# Mutating an antibody Fv against a carboxymuconolactone decarboxylase-like protein

The target was a carboxymuconolactone decarboxylase-like domain-containing protein from Burkholderiales.

Target sequence: MTQKPDDFTEIGDKTRRTIIGDEYVDPMLASLSPFDREWQKYLNNELWGRTWARGVLSHQQLSLINLGMLAGLGRMEEFELHFRIALKRTKVPLAQLREVLMHLSFYCGVPVGRDCFAIARRILKEENIDLTELEGTP

Starting Fv, numbered sequentially along each chain: VH: QVQLVQSGAEVKKPGASVKVSCKASGYIFPNYEMHWVRQAPGQGLEWMGYIMVDSGTTEYNQKFKDRVTMTRDTSTSTVYMELSSLRSEDTAVYYCARPEIVGDGFEYWGQGTLVTVSS VL: DVVMTQSPLSLPVTLGQPASISCRSSQSLVRSKGNTYLHWFQQRPGQSPRRLIYKVSNRDSGVPDRFSGSGSGTDFTLKISRVEAEDVGVYYCSQENVRTVTFGGGTKVEIK

A model of the two together, with the target as the first chain:
């Protein structure tokens, strides 16, 4: 049986908490059962400790990739989560958030793009985001 | 252990520019953002903005937007803050500050760099 | 543009007595997920600021339990149950709203 090095546990936990936030991590950990505890341990090490922490792509670049993939797969609940992450935690510039949604509208279809823009508009309003910097940009 | 070590004190004339450095150690430099906060003598703390170290993207307090530039050099694990068109009211101690977890405030602070702007 | 107002500006306290510092925001700090990104920092004379309390009530590592934070909405409080000589300094609240940070004006705690 091959086990992952324990040195990713701490890095994975810090990375996960930075990216998705304590408000998601703490309840999830408190609700673990024997059925899913090992799966969450594996995600912590491999997804958060290794993949997000590799450093070849920035966290912002990983956020943009996730937005495109989730929109293309029609996973709108996860798209919403990752748009919030990109806005609040990896702090993707607003113009780039708009740009990725514009781009995916033509590779995933205009109706998918419309849904993504509707989700984004709602979140931007909820968080009272100042959109002034977008005035005067392409 | 996380350390943020800033460059030494500077004296500048009005209209000049200053570039303060903040050298990071004890952690994986690109994984964390860096903020700058200043404090005029006898005054409170004033947030200036941040740089996302891995991407190089920035967001600045509107007050400084036209005069501040933040950059980084990943090969030396150093963040820079440059403030141009200096005025006497820019006399302050300038701090770099780093969160551990985004949203939890600033767990780590540099020692501060005094910039004095006088004619 | 969230404005953070601290009171009092100066707080002389007798050693061993409690101290209470108020921080008020110009708008509610309640967000969609319930977290309130309201923090407290201590700056001792001649030193860099130090985080004391994050997200209203969570004490930072190494912060004595005589420090506590509380509050919600627009009104927040930092309490020191028994002031010690080492507590002299200026205390700042701060808020983080998504991408920006604002600080309160500071409260100077001194021993009278």
């Amino acid at each position: 049986m091959t086990q992952k090095p324990d040195d990713f546990t701490e890095i994975g936990d810090k990375t996960r908490r930075t990216i998705i936030g304590d408000e998601y991590v703490d309840p999830m950990l408190a609700s673990l059962s024997p059925f899913d505890r090992e799966w969450q341990k594996y995600l912590n090490n491999e997804l958060w400790g290794r993949t997000w922490a590799r450093g070849v792509l920035s966290h912002q670049q990983l956020s943009l990739i996730n937005l495109g993939m989730l929109a293309g797969l029609g996973r709108m609940e996860e798209f919403e989560l990752h748009f919030r992450i990109a806005l609040k935690r990896t702090k993707v510039p607003l113009a780039q958030l708009r740009e990725v949604l514009m781009h995916l509208s033509f590779y995933c279809g205009v109706p998918v793009g419309r849904d993504c823009f509707a989700i984004a508009r709602r979140i931007l309003k909820e968080e009272n985001i100042d959109l002034t910097e977008l005035e005067g940009t392409p | 252990q996380v350390q943020l070590v800033q460059s030494g004190a500077e004296v500048k004339k009005p209209g000049a520019s200053v570039k303060v450095s903040c050298k990071a150690s004890g952690y994986i430099f690109p994984n964390y953002e860096m903020h700058w906060v200043r404090q005029a003598p006898g005054q409170g703390l004033e947030w200036m903005g941040y740089i996302m170290v891995d991407s190089g993207t920035t967001e600045y307090n509107q007050k400084f937007k036209d005069r501040v530039t933040m950059t980084r050099d990943t090969s030396t694990s150093t963040v820079y803050m440059e403030l141009s068109s200096l005025r006497s009211e820019d006399t302050a101690v300038y701090y770099c500050a780093r969160p551990e977890i985004v949203g939890d405030g600033f767990e780590y602070w540099g020692q501060g760099t005094l910039v004095t702007v006088s004619s | 543009d969230v404005v953070m107002t601290q009171s009092p500006l100066s707080l002389p306290v007798t050693l061993g007595q409690p101290a209470s510092i108020s921080c008020r925001s110009s708008q509610s700090l309640v967000r969609s997920k319930g977290n309130t990104y309201l923090h407290w920092f201590q700056q001792r004379p001649g030193q860099s600021p130090r985080r004391l309390i994050y997200k209203v009530s969570n004490r930072d590592s190494g912060v004595p339990d005589r420090f506590s934070g509380s509050g919600s909405g627009t009104d927040f409080t930092l309490k020191i149950s028994r002031v010690e000589a080492e507590d002299v300094g200026v205390y700042y609240c701060s808020q983080e709203n998504v991408r920006t940070v604002t600080f309160g004006g500071g409260t100077k705690v001194e021993i009278k």

All structures, and every gain, loss or neutral effect described here, were computed rather than measured.

## Candidate 1: heavy T57S

With heavy T57S made in the starting design, binding was predicted to be comparable. Heavy Thr57 in CDR-H2 had hydrogen-bonded to target Gln60 and rested against target Pro93. Serine, which keeps the hydroxyl but lacks the methyl group, held the hydrogen bond and lost the proline contact. Light Lys33 also left target Glu23. Neither loss appeared to matter much, and the starting design remained the running best.

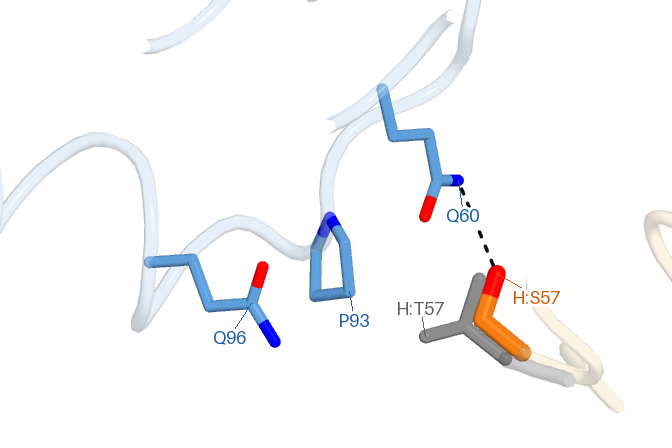
Heavy T57S, with the old side chain in gray, the new one in orange, and target Gln60, Pro93 and Gln96 in blue. Throughout, dashed lines are the polar contacts of just the one model drawn; the text goes by what most predictions agree on, which may be fewer bonds.

## Candidate 2: light N97K

When light N97K was introduced, predicted binding was essentially unchanged. Light Asn97 in CDR-L3 only grazed target Glu127, and lysine merely brushed target Glu127 and Asn128. The added charge formed no salt bridge, which probably explained its lack of effect. The mutation was not kept.

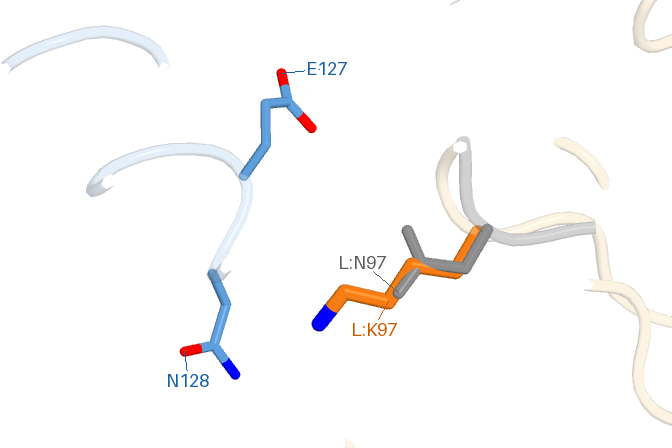
Light N97K beside target Glu127 and Asn128.

## Candidate 3: heavy Y50T, heavy T57H, light K33L

The variant with heavy Y50T, heavy T57H and light K33L was predicted to bind far worse. In the running best, heavy Tyr50 in CDR-H2 lay against target Lys91, heavy Thr57 met target Gln60 and Pro93, and light Lys33 in CDR-L1 touched target Glu23. The variant could not be placed reliably, so its contacts were unknown. Losing the aromatic ring was one plausible cause, but the mutations could not be separated, and all were dropped.

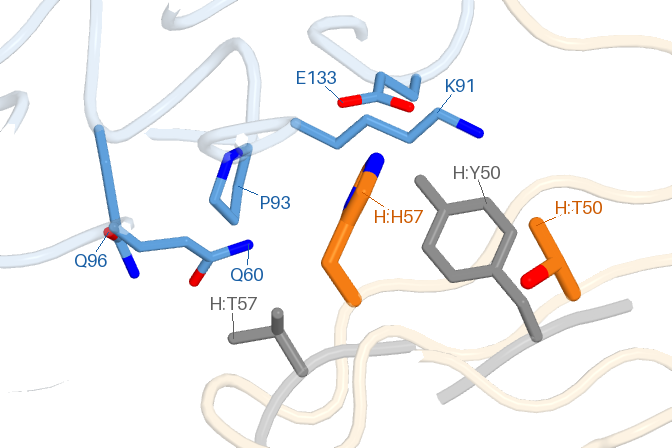
Heavy T57H and Y50T with target Gln60, Lys91, Pro93, Gln96 and Glu133.

## Candidate 4: heavy T57Q, light N35Y, light R99E

With heavy T57Q, light N35Y and light R99E, binding was expected to be much poorer. No dependable complex emerged. Previously, heavy Thr57 had hydrogen-bonded to target Gln60, and light Asn35 in CDR-L1 to target Glu23. Light Arg99 in CDR-L3 had bonded to the backbone of target Leu87 and Val92 while lying along target Lys91. Glutamate cannot donate hydrogen bonds to backbone carbonyls as arginine does, though the other mutations may also have contributed. None was retained.

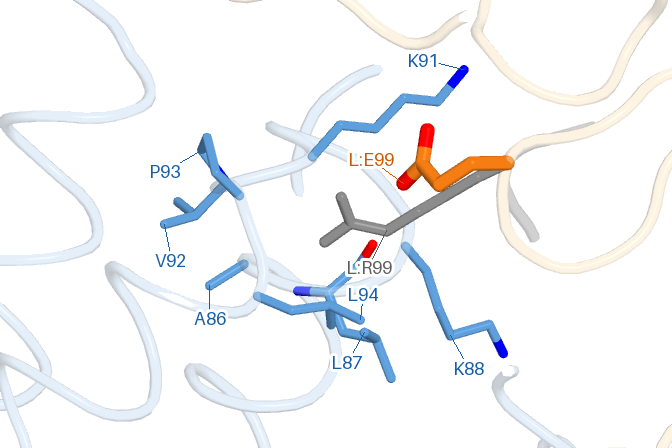
Light R99E, laid onto the earlier design's pose, near target Leu87, Lys91 and Val92.

## Candidate 5: heavy Y50K

When heavy Y50K alone was introduced, predicted binding weakened sharply. The variant had no trustworthy placement on the target. An aromatic surface against target Lys91 had been exchanged for a flexible positive side chain, so lost packing and charge repulsion were both reasonable explanations. The starting design stayed the running best.

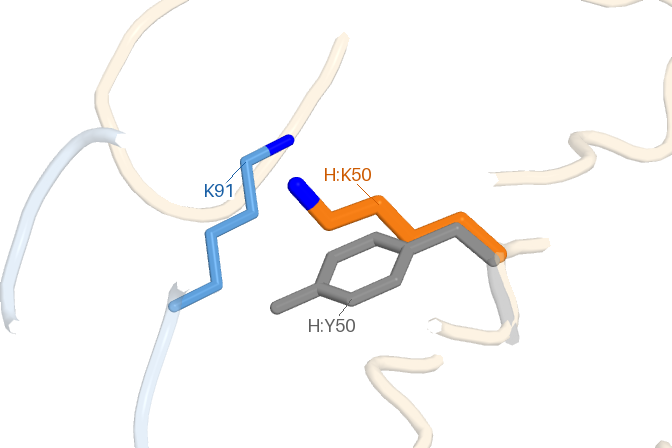
Heavy Y50K, laid onto the earlier design's pose, beside target Lys91.

## Candidate 6: light Y37E

The light Y37E variant was predicted to bind better. Light Tyr37 in CDR-L1 had hydrogen-bonded to target Arg89, whereas glutamate formed a salt bridge with the neighbouring target Lys88. Light Arg99 also gained packing against target Leu87. An acid seemed to suit this basic stretch of helix better than a neutral hydroxyl did. This candidate became the running best.

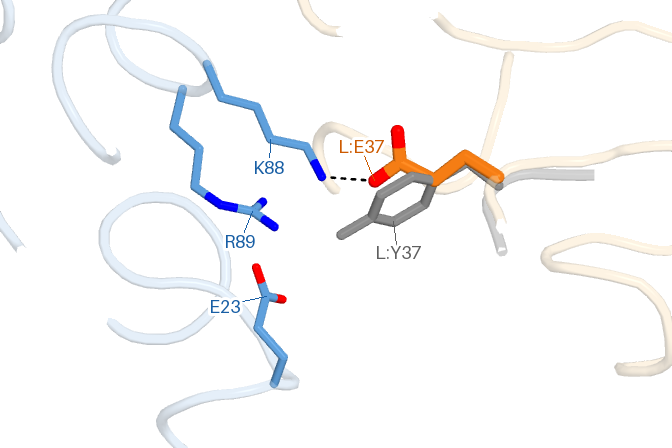
Light Y37E with target Glu23, Lys88 and Arg89.

## Candidate 7: heavy E33W

With heavy E33W, binding was expected to be far poorer. Heavy Glu33 in CDR-H1 had formed a salt bridge with target Lys91. Tryptophan removed the charge and added bulk, either of which could have disrupted the site around that lysine, though there was no reliable structure to inspect. Glutamate was retained.

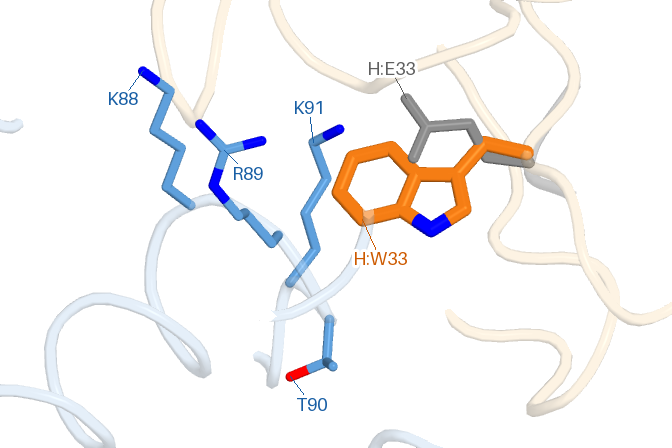
Heavy E33W, laid onto the earlier design's pose, near target Lys88, Arg89, Thr90 and Lys91.

## Candidate 8: heavy E33W, light N35K, light V98D

When heavy E33W, light N35K and light V98D were introduced together, predicted binding fell steeply, and the complex could not be modelled with confidence. Light Asn35 had only skimmed target Glu23 and Lys88, but light Val98 in CDR-L3 had nestled among target Leu87, Lys88, Glu127 and Ile129. Aspartate looked ill-suited to that partly hydrophobic patch. However, heavy E33W had caused a large loss by itself, so the cost of the light mutations remained unknown. The set was discarded.

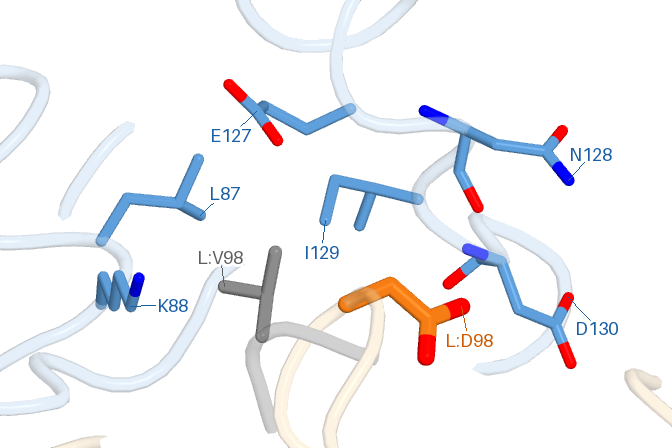
Light V98D, laid onto the earlier design's pose, among target Leu87, Lys88, Glu127 and Ile129.

## Candidate 9: light S32R

The light S32R variant was predicted to bind about the same. Light Ser32 in CDR-L1 had hydrogen-bonded to target Glu127. Arginine instead lay against target Glu126 and formed a salt bridge with it, while light Arg31 came near the similarly charged target Lys88. The gains and costs may have cancelled, and the mutation was not carried forward.

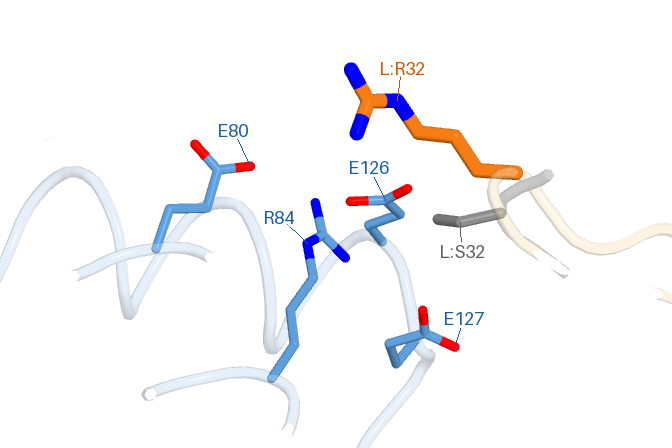
Light S32R with target Glu80, Arg84, Glu126 and Glu127.

## Candidate 10: light G34R

With light G34R, binding was expected to be better. Light Gly34 in CDR-L1 had made no consistent contact. Arginine reached across target Glu23 and Lys88 and formed a salt bridge with target Glu127, which lost its hydrogen bond to light Ser32. Heavy Ile101 gained packing against target Arg17, and light Asn35 a backbone hydrogen bond to target Glu23.

These additions apparently outweighed the like charges now close together: light Arg34 with target Lys88, and light Glu37 with target Glu23. Light G34R joined light Y37E in the running best.

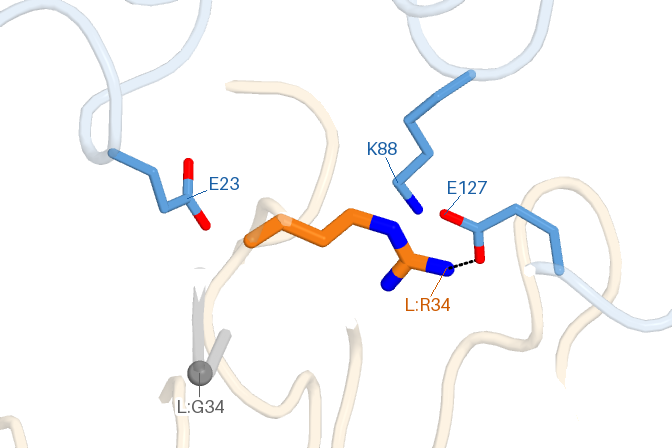
Light G34R, with the old binder laid onto the new pose, near target Glu23, Lys88 and Glu127.

## Candidate 11: light Q27Y, light N35K, light V98R

When light Q27Y, N35K and V98R were introduced, predicted binding was greatly weakened. Light Tyr27 in CDR-L1 leaned on target Asn128, which glutamine had scarcely reached, while light Lys35 lost asparagine's hold on target Glu23. Light Arg98 stayed against target Lys88 and gained a salt bridge to target Glu23 and a backbone hydrogen bond to target Lys91. However, it abandoned target Leu87, Glu127 and Ile129 and approached the positive target Arg89.

Light Asn97 gained a backbone hydrogen bond to target Lys88, but in CDR-H3, heavy Glu100, Ile101 and Val102 lost contacts with target Lys14, Arg17 and Arg89, respectively. The new polar contacts seemed poor compensation for this wider disturbance, and the candidate was dropped.

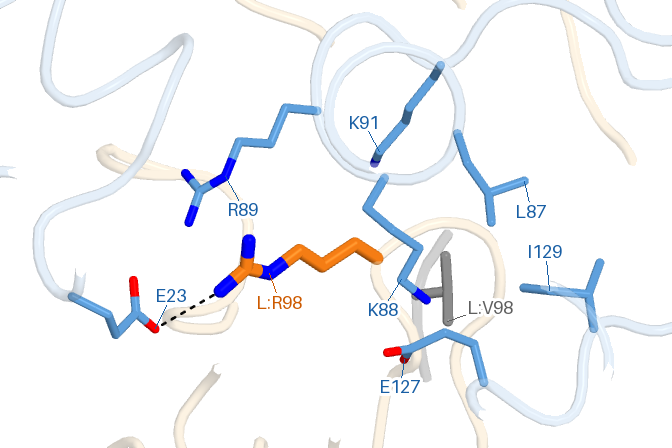
Light V98R among target Glu23, Leu87, Lys88, Arg89, Lys91, Glu127 and Ile129.

## Candidate 12: heavy Y50D, heavy D54S, light R99Y

The variant with heavy Y50D, heavy D54S and light R99Y was predicted to bind far worse, and its position on the target was uncertain. Heavy Asp54 in CDR-H2 had touched target Ser58 and hydrogen-bonded to the backbone of target His59. Heavy Tyr50 and light Arg99 had both flanked target Lys91. Replacing them together may have dismantled that site, although no single mutation could be blamed. The running best was unchanged.

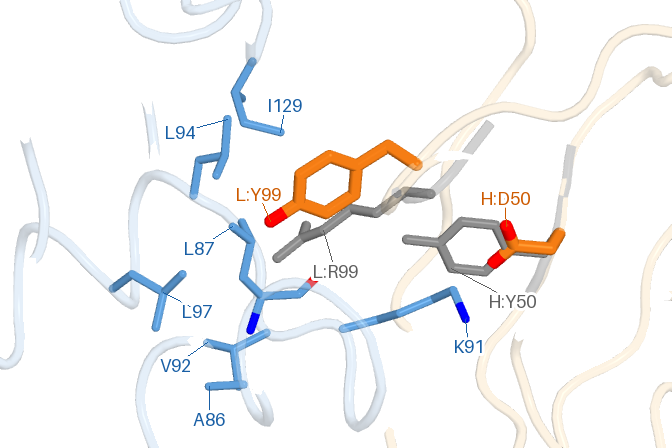
Light R99Y and heavy Y50D, laid onto the earlier design's pose, near target Leu87, Lys91 and Val92.

## Candidate 13: heavy N31M, heavy Y50F, heavy E100R

With heavy N31M, Y50F and E100R, binding was expected to be better. Heavy Asn31 in CDR-H1 had hardly met target His59, whereas methionine lay along a helix at target Lys14, Thr15 and Thr18. Heavy Phe50 stayed against target Lys91, suggesting that the ring mattered more than tyrosine's hydroxyl. Heavy Arg100 traded glutamate's packing and salt bridge with target Lys14 for a salt bridge with target Asp22.

Elsewhere, heavy Ile28 reached target Ile11, and light Gln27 hydrogen-bonded to target Asn128. Packing was lost between heavy Val102 and target Arg89, and between light Arg34 and target Glu23. Broader nonpolar contact and the new charge pair could each have helped, but neither was tested alone. All three mutations entered the running best.

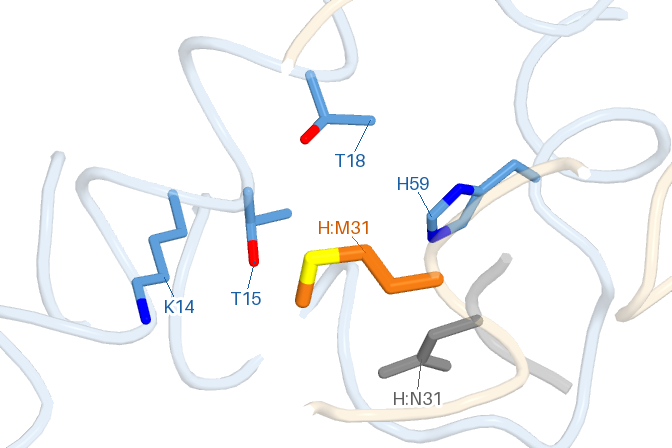
Heavy N31M with target Lys14, Thr15, Thr18 and His59.

## Candidate 14: heavy V102Y

When heavy V102Y was introduced, predicted binding weakened. Like valine, tyrosine at this CDR-H3 position touched target Lys88 and made a backbone hydrogen bond to target Arg89. It added packing against that arginine, and heavy Ile101 reached target Thr18. However, light Lys33 left target Arg84, and light Arg34 lost its salt bridge to target Glu127, along with its proximity to the charge of target Lys88. The larger ring may have unsettled CDR-L1. Valine was kept.

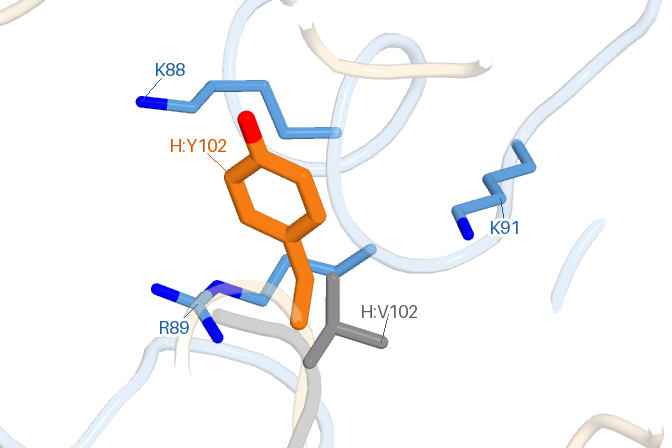
Heavy V102Y beside target Lys88, Arg89 and Lys91.

## The best design

Candidate 13 was the best overall and was predicted to bind far better than the start. It carried heavy N31M, Y50F and E100R with light G34R and Y37E.

Final sequence: VH: QVQLVQSGAEVKKPGASVKVSCKASGYIFPMYEMHWVRQAPGQGLEWMGFIMVDSGTTEYNQKFKDRVTMTRDTSTSTVYMELSSLRSEDTAVYYCARPRIVGDGFEYWGQGTLVTVSS VL: DVVMTQSPLSLPVTLGQPASISCRSSQSLVRSKRNTELHWFQQRPGQSPRRLIYKVSNRDSGVPDRFSGSGSGTDFTLKISRVEAEDVGVYYCSQENVRTVTFGGGTKVEIK

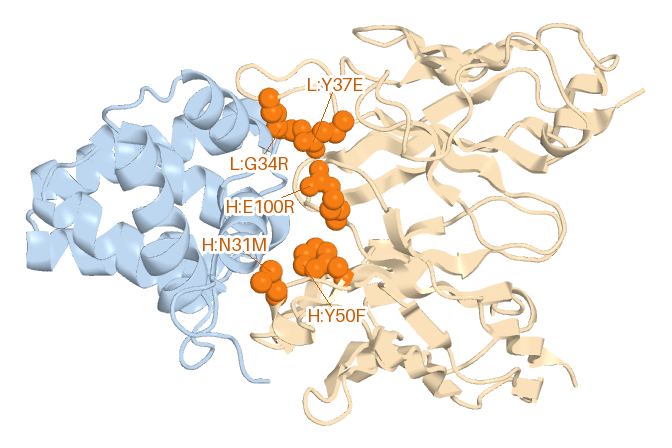
The whole final complex, with the target in pale blue, the binder in pale orange and the side chains that differ from the start as orange spheres.

## What this target wants from a binder

The predictions favored surrounding the target's loop residue Lys91 with an acid at heavy 33, an aromatic ring at heavy 50 and an arginine at light 99 that also bonded to the target backbone. A compact hydrophobic residue at light 98 appeared to suit target Leu87 and Ile129. Both light positions were changed only in combinations, so the evidence there was weaker.

Around this core, the predictions favored glutamate at light 37 for target Lys88 and arginine at light 34 for target Glu127. Methionine at heavy 31 and arginine at heavy 100, facing the stretch from target Lys14 to Asp22, were favored as a group with heavy Phe50.

They argued against tryptophan at heavy 33, lysine at heavy 50 and tyrosine at heavy 102, and more tentatively against other nonaromatic residues at heavy 50 or a charge at light 98. A new salt bridge did not guarantee better predicted binding, particularly when established packing was lost along the way.